The target is the thiol-disulfide oxidoreductase DCC from Rhodobacterales, or possibly one domain of it.

Target sequence: MEQENTKVLFNADCPVCNFEIRHYEKYAQDSALPIRFDDLNSDALATWDLTADQAARRLYVLHDGELLSGMPAFRVLWAQMPRYHWLARVTGWPVIRPLTVFAYDRVLAPLIYRWHIRRKAKAQAA

Starting antibody Fv: VH: EVQLVQSGAEVKKPGASVKVSCKASGYTFRKYYIHWVRQAPGQGLEWIGGIITALGLTKYRQKFQGRVTMTADTSTSTVYMELSSLRSEDTAVYYCARVNRTITRNYHEFMLDVWGQGTLVTVSS VL: DVQVTQSPSSLSASVGDRVTITCRSSQSLLYYKSFSLLSWYLHKPGKAPQLLIYEATNRASGVPDRFSGSGSGTDFTLTISSLQPEDFATYYCMQYYGFPRTFGQGTKVEIK

Here is the predicted structure of the unmutated complex.
Amino acid sequence: MEQENTKVLFNADCPVCNFEIRHYEKYAQDSALPIRFDDLNSDALATWDLTADQAARRLYVLHDGELLSGMPAFRVLWAQMPRYHWLARVTGWPVIRPLTVFAYDRVLAPLIYRWHIRRKAKAQAA
Amino acid sequence: EVQLVQSGAEVKKPGASVKVSCKASGYTFRKYYIHWVRQAPGQGLEWIGGIITALGLTKYRQKFQGRVTMTADTSTSTVYMELSSLRSEDTAVYYCARVNRTITRNYHEFMLDVWGQGTLVTVSS
Amino acid sequence: DVQVTQSPSSLSASVGDRVTITCRSSQSLLYYKSFSLLSWYLHKPGKAPQLLIYEATNRASGVPDRFSGSGSGTDFTLTISSLQPEDFATYYCMQYYGFPRTFGQGTKVEIK
């Protein structure tokens, strides 16, 4: 069985999230990187010990047995991809790290989650 | 050697709260999760909820939602379960158990491989 | 919620007997067409539960060879090939495919 040291849980129904993560997925495949990408809307969710609602609220990455969320998860993912390693470095700097964490936790993640909830509500009404 | 050691038995009155501790040793606390299971007298095992210790992220069975709070202290490798608004039907033995993942075989195996010794909580008027 | 139902709820047996306990799930527990996310536990009063079988068929470390699990999807069986004095206990299956995690109602294995 293939040994994977990094896997990523994302929402393929979120257009922005899907676009970004598919770009990383293609890069990882082309570079033969051991990174797996799981859609929270698939059976793969069963292997994460997370509910669908929890997974929709932010990005989760499992790396070397440790579960990470939010900007720490992005930084670990970027660190695994040579092309994007610089993003992990820059967003980890003392001043920039708190700013990126704030922007993601307070602005981006809530906005994306509200969008998810609106899409889910619209789909159920159809 | 992996161990989960729970706090001692408690006797409580209806309406009170109880906080049970579960101290982990012998493994990397942040890399495993803790679930809580109880058994009332004459009944089977009932899952209460769980916590992802590294993130403090919790999930609870619906019947306990609003009454249960699980927390983790990574500096002491200890998980706590607090159950409020106690009733006589909450009398049970409460167990903490470790969620194991077999890294060499599959990151996706989630079974309760190590259990604490249990904590009897008695609720009587 | 995924429900799991055990049968029988109790049984009486003698040392050396072959014992079979079944567990049925309200939906398939199969992951990747290969893994059934069901585990079996042994529980004696006054002691912590003990993991016996995971992924429906795999014995946990330190579990005697007389314990075996079989089945896939929705129907599962725990078999004790030759019952020993220490095996008189209550046995539970648990599904871990979804939330909430759910246990069967238990099967008490009694002497005689």

All structures and binding effects here are computer predictions, and none has been measured.

What happens with L:F99N, in CDR-L3? (H: and L: mark the antibody's heavy and light chains, target residues have no prefix, and each chain is numbered sequentially.)

Prediction: The mutation is expected to hurt badly. In the starting design, the ring of L:F99 rests against D49 and L50 in a target loop. With asparagine, the antibody cannot be placed reliably on the target, so there are no new contacts to read. A small polar amide is probably a poor substitute for that broad nonpolar surface. The start remains the working design.

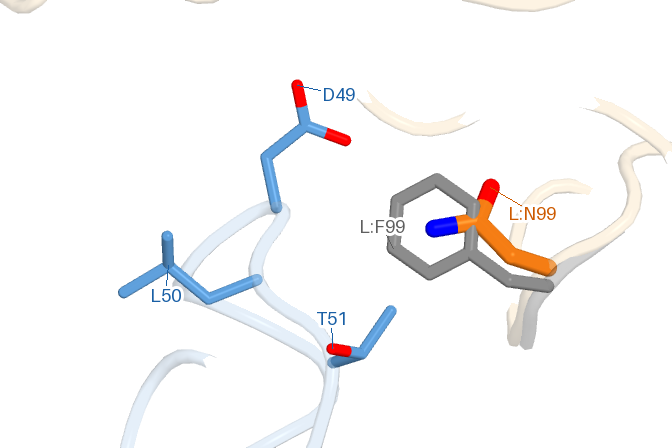
L:F99N overlaid on the earlier pose near D49, L50 and T51, with the old side chain gray, the new one orange and target residues blue. In every panel, a dashed line is a polar contact in that particular model; the discussion ignores those that don't recur across predictions.

How does H:Y107T + L:F99H fare?

Prediction: It ranks far worse, and neither mutation is kept. H:Y107, in CDR-H3, hydrogen-bonds to the backbone of E4 and lies against N5 and L62. The variant's binding geometry is uncertain. Threonine may be too short to span those residues, while histidine keeps a ring at L:99 but makes it smaller and more polar. Either change could be responsible.

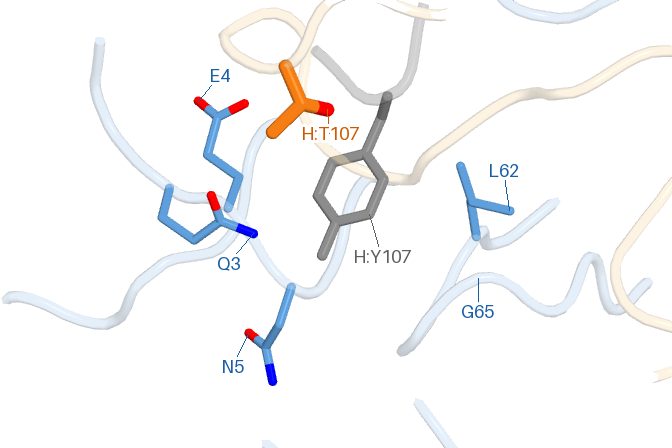
H:Y107T superimposed on the earlier pose, with Q3, E4, N5, L62 and G65.

What does H:F110M do in CDR-H3?

Prediction: It is expected to enhance affinity. The phenylalanine lies against T47, W48 and D49, whereas the methionine holds no steady contact. Elsewhere, H:I103 meets N5, the backbone of L:Y32 hydrogen-bonds to D43, and H:Y107 loses L62. The local contacts do not explain the gain, though a flexible side chain may let neighboring loops settle differently. H:F110M enters the working design.

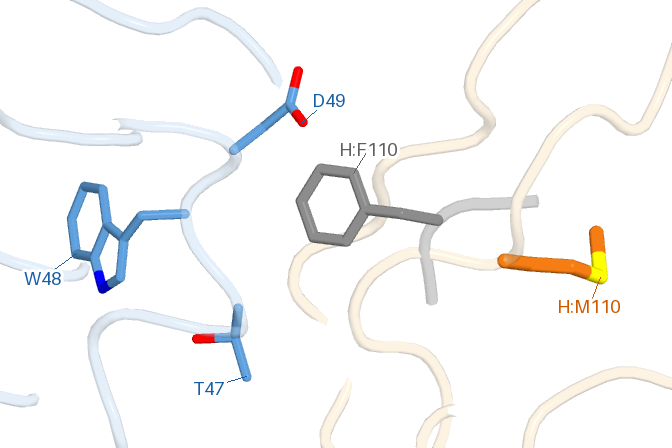
H:F110M beside target residues T47, W48 and D49.

What would you expect from H:K31Y, in CDR-H1?

Prediction: The effect is strongly negative, so the lysine stays. H:K31 hydrogen-bonds to the backbone of D64 and leans on G65. No dependable complex emerges with tyrosine. Lysine's flexible chain and terminal amine suit an exposed loop backbone, and a rigid ring probably cannot reproduce that fit.

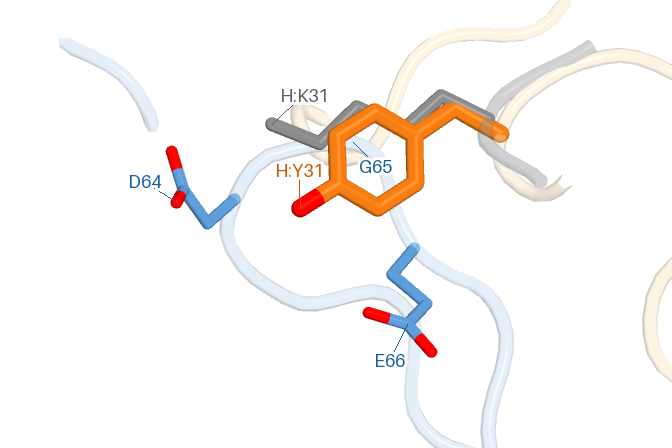
H:K31Y laid over the earlier pose, next to D64, G65 and E66.

Where does H:R101Y + L:F99M rank?

Prediction: Far below the working design, which is unchanged. H:R101, in CDR-H3, only grazes L62 at this stage, while L:F99 covers D49, L50 and T51. The new side chains cannot be positioned with confidence. Methionine preserves nonpolar character at L:99 without the flat ring, but replacing the arginine also alters charge and shape, so the cause is unresolved.

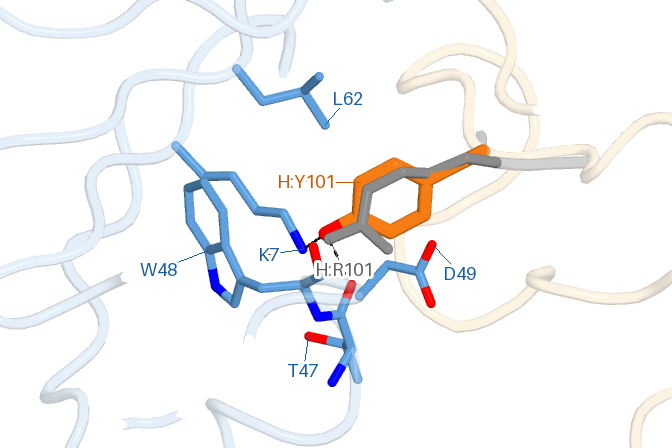
H:R101Y with target residues K7, T47, W48, D49 and L62.

And what of H:N106G + L:L37T, in CDR-H3 and CDR-L1?

Prediction: The pair is predicted to be very damaging and is dropped. H:N106 has no stable target partner, and L:L37 merely brushes A46, yet the variant has no trustworthy placement. Contacts do not account for this. Glycine might loosen its loop, or the branched threonine might disturb local packing.

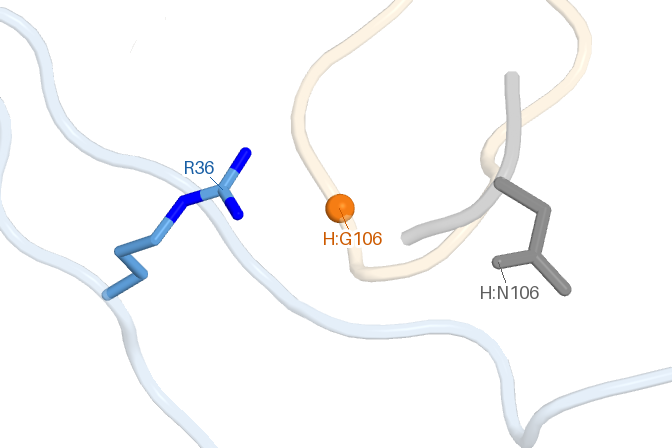
H:N106G overlaid on the earlier pose near target R36.

What follows from H:K31N + L:Y31V, one mutation in each chain's first CDR?

Prediction: Affinity is expected to fall sharply, and the working design stands. Beforehand, H:K31 engages D64 and G65, and L:Y31 spreads across the helical residues D43, A44 and T47. Afterward, the arrangement is too uncertain to describe. Both side chains become shorter, and this design alone cannot separate their effects.

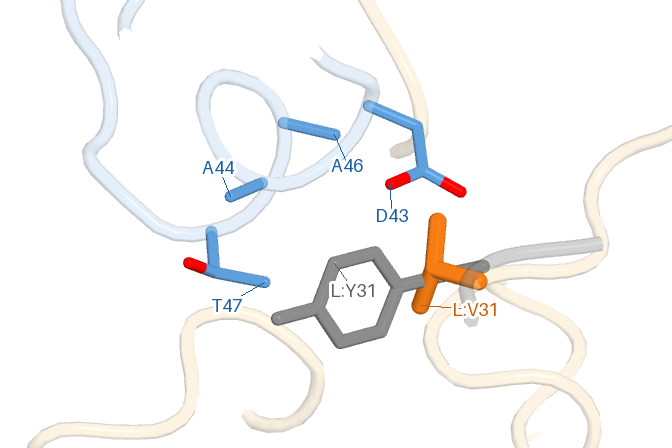
L:Y31V superimposed on the earlier pose beside D43, A44, A46 and T47.

How does H:L55V + L:F99G compare?

Prediction: It ranks much worse and is set aside. H:L55, in CDR-H2, sits on Y60 and L67, a hydrophobic patch on the target's strands. Valine has less reach, and glycine at L:99 removes the side chain that covers D49 through T51. No reliable complex is modelled, plausibly because packing is lost at one or both sites.

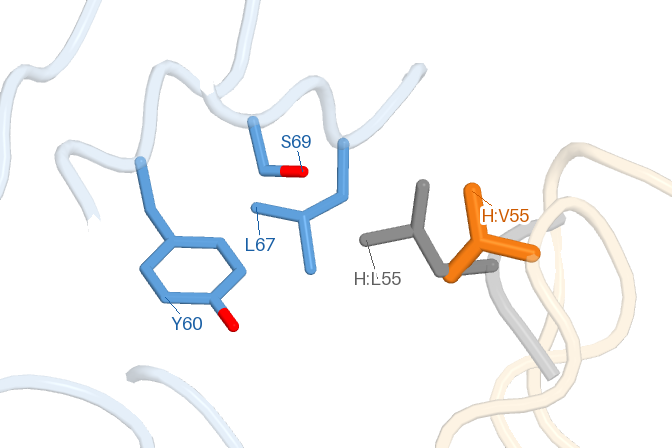
H:L55V laid over the earlier pose, with Y60, L67 and S69.

What is the effect of H:A54S + L:Y31V?

Prediction: The pair is predicted to be advantageous, and both mutations join the working design. In CDR-H2, serine skims L67 just as alanine does. L:V31 retains D43 but gives up A44 and T47, which its neighbor L:Y32 takes over while gaining a hydrogen bond to D38. The smaller valine may make room for that tyrosine, although neither mutation is tested alone. Evidently L:Y31V is not damaging in every combination.

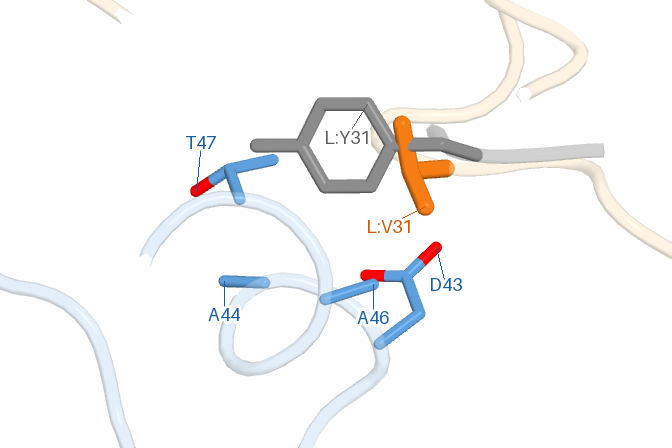
L:Y31V with target residues D43, A44, A46 and T47.

Back in CDR-H3, what does H:M110H change?

Prediction: It is tolerated, with about the same rank. In the current working design, the methionine does contact T47, W48 and D49. Histidine touches only T47 but adds a hydrogen bond to its backbone, which may offset the narrower packing. Methionine is retained.

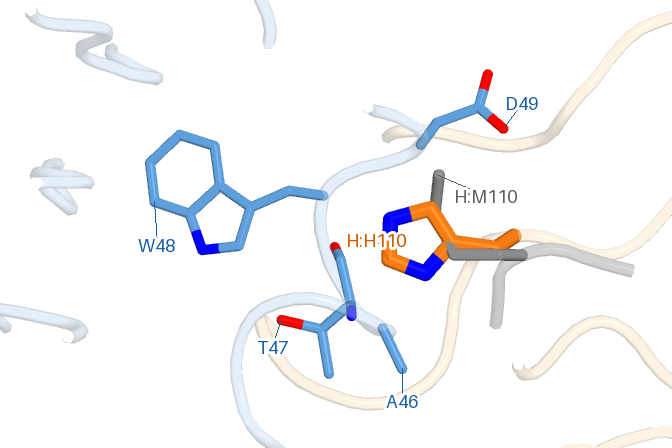
H:M110H beside A46, T47, W48 and D49.

What do you make of H:S54E + H:T104A?

Prediction: This design is expected to hurt greatly and is not carried forward. H:S54 has only a glancing contact with L67, as H:T104 in CDR-H3 has with Q3, and the variant finds no convincing orientation. Such light contacts explain little. Glutamate may be unwelcome beside a hydrophobic residue on an acidic surface, or threonine may support the shape of its loop.

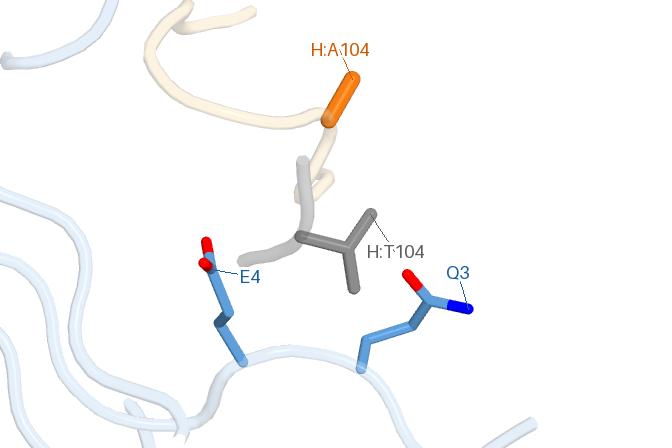
H:T104A overlaid on the earlier pose near Q3 and E4.

What does H:K31N do by itself?

Prediction: It is expected to reduce affinity severely, so lysine remains. The working design still uses H:K31 to reach the D64 backbone and G65, and with asparagine the complex is poorly defined. Asparagine and tyrosine can both donate hydrogen bonds, so lysine's positive charge and flexible reach are probably what count. This mutation could also suffice to explain the earlier result for H:K31N + L:Y31V.

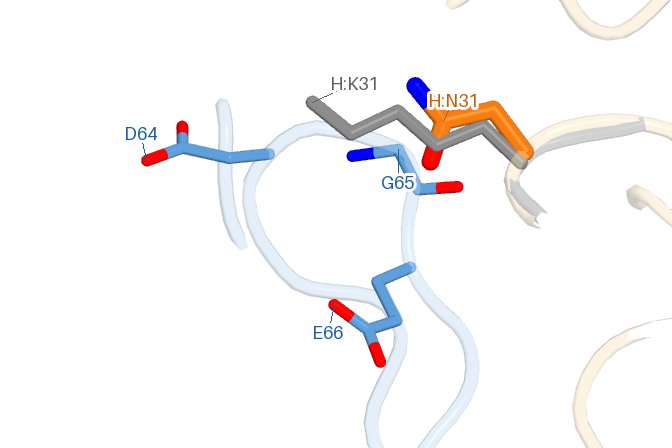
H:K31N superimposed on the earlier pose, with D64, G65 and E66.

How about H:V99L + L:Y96L, in CDR-H3 and CDR-L3?

Prediction: The predicted effect is positive, and the working design takes both. Valine at H:99 hardly reaches D49, whereas the longer leucine settles against it. L:96 stays in marginal contact with A46. In addition, H:R101 now meets W48 and L:Y97 meets D43. Better filling around D49 is a plausible reason, but the light-chain mutation may contribute by letting its neighbors shift.

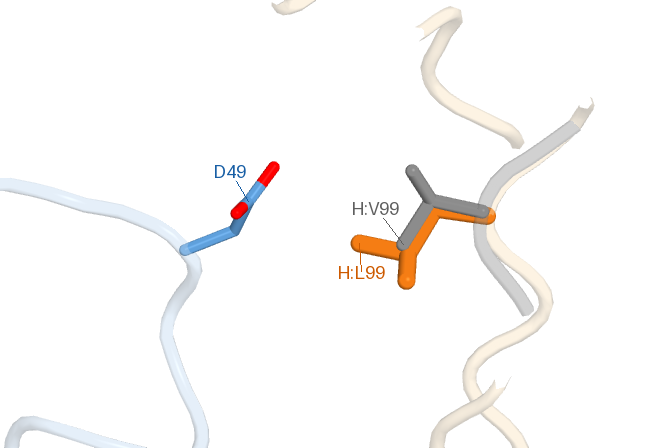
H:V99L next to target D49.

What happens when H:M110F restores the starting residue?

Prediction: The rank is essentially unchanged, and methionine stays. It contacts A46 and T47 here, while phenylalanine contacts only T47. Meanwhile, H:R101 trades its packing against W48 for a hydrogen bond to the G65 backbone. Methionine's earlier advantage therefore seems to depend on the surrounding residues.

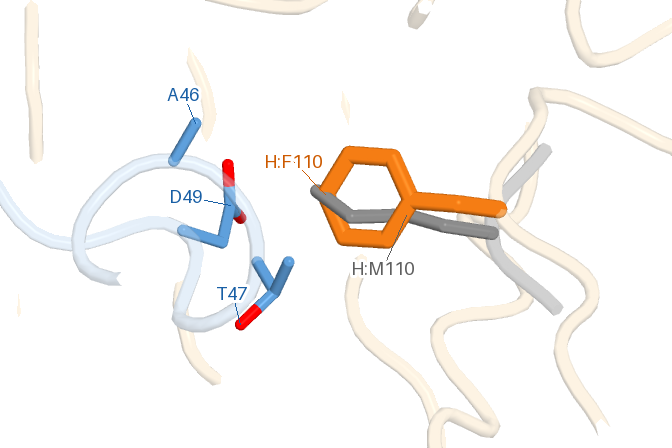
H:M110F with target residues A46, T47 and D49.

What comes of H:N106D?

Prediction: The effect is neutral, and the mutation is not adopted. Asparagine makes a faint contact with R36, and aspartate has no lasting target contact. Opposite charges could attract, but no salt bridge forms in the model. A similarly sized residue at the edge of the interface probably disturbs little.

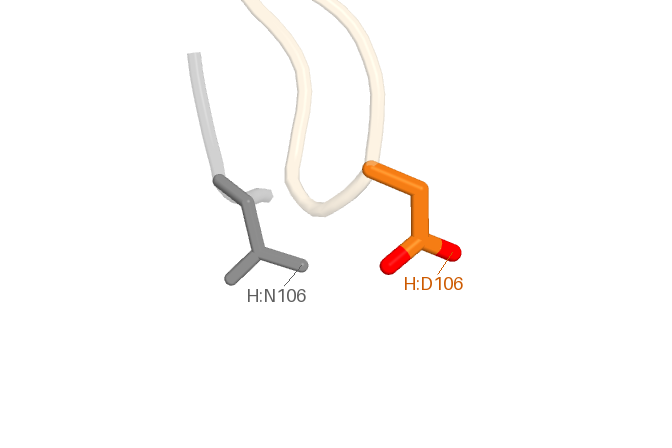
H:N106D, with the old binder laid onto the new pose and no target residue close enough to draw.

And how does the neighboring H:R105D rank?

Prediction: About level with the working design, so arginine is kept. H:R105 lightly touches Q3 and R36. Aspartate forms a salt bridge with R36, and H:T104 gains contact with N5. These additions bring no clear benefit, perhaps because pairing the charges only just repays the cost of taking them out of water.

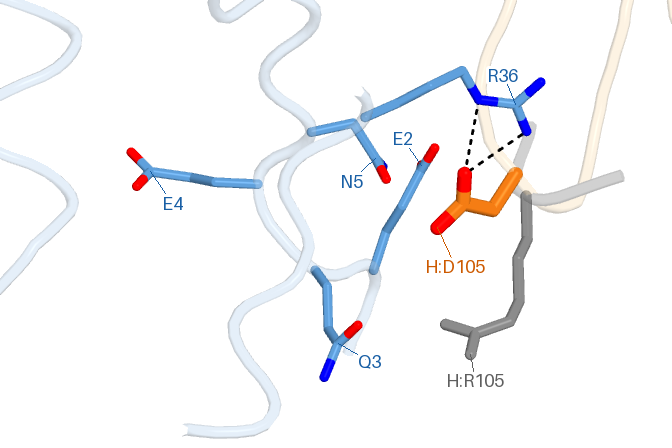
H:R105D beside E2, Q3, E4, N5 and R36.

The best design overall carries H:A54S + H:V99L + H:F110M + L:Y31V + L:Y96L. It ranks far better than the start, and its interface is predicted with confidence.

Final sequence: VH: EVQLVQSGAEVKKPGASVKVSCKASGYTFRKYYIHWVRQAPGQGLEWIGGIITSLGLTKYRQKFQGRVTMTADTSTSTVYMELSSLRSEDTAVYYCARLNRTITRNYHEMMLDVWGQGTLVTVSS VL: DVQVTQSPSSLSASVGDRVTITCRSSQSLLVYKSFSLLSWYLHKPGKAPQLLIYEATNRASGVPDRFSGSGSGTDFTLTISSLQPEDFATYYCMQLYGFPRTFGQGTKVEIK

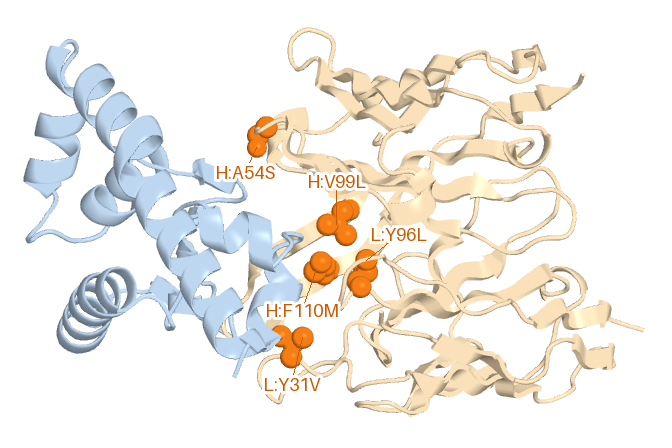
The whole final complex, with the target pale blue, the binder pale orange and side chains that differ from the start as orange spheres.

What, then, does this target want from a binder? The predictions favor surrounding D49 with both polar partners and close packing. H:K59 and L:R101 supply salt bridges, H:H35 adds a hydrogen bond, and H:Y33, H:L99 and L:F99 enclose it. Nearby, the aliphatic H:I52, H:L55 and H:L57 cover the hydrophobic surface of L50, Y60 and L67. Long, positive side chains suit the stretch from D64 to E66, where H:K31 bonds to the backbone and H:R30 pairs with E66. Several of these positions are never varied, so their roles rest on modelled contacts alone.

Along the helical face from D43 to W48, the favored design places the aromatic L:Y32, L:F35 and L:Y97, together with a small L:V31, while H:R101 hydrogen-bonds to the backbone of T47 and W48. H:110 is more permissive, with histidine or phenylalanine matching methionine in later backgrounds.

The predictions argue most directly against replacing H:K31 or L:F99. Every design that changes either ranks far worse, although only asparagine is tested alone at L:99. They also counsel care with lightly contacting loop residues, given H:N106G + L:L37T and H:S54E + H:T104A, and they show no clear reward for adding negative charge near R36, even when a salt bridge forms.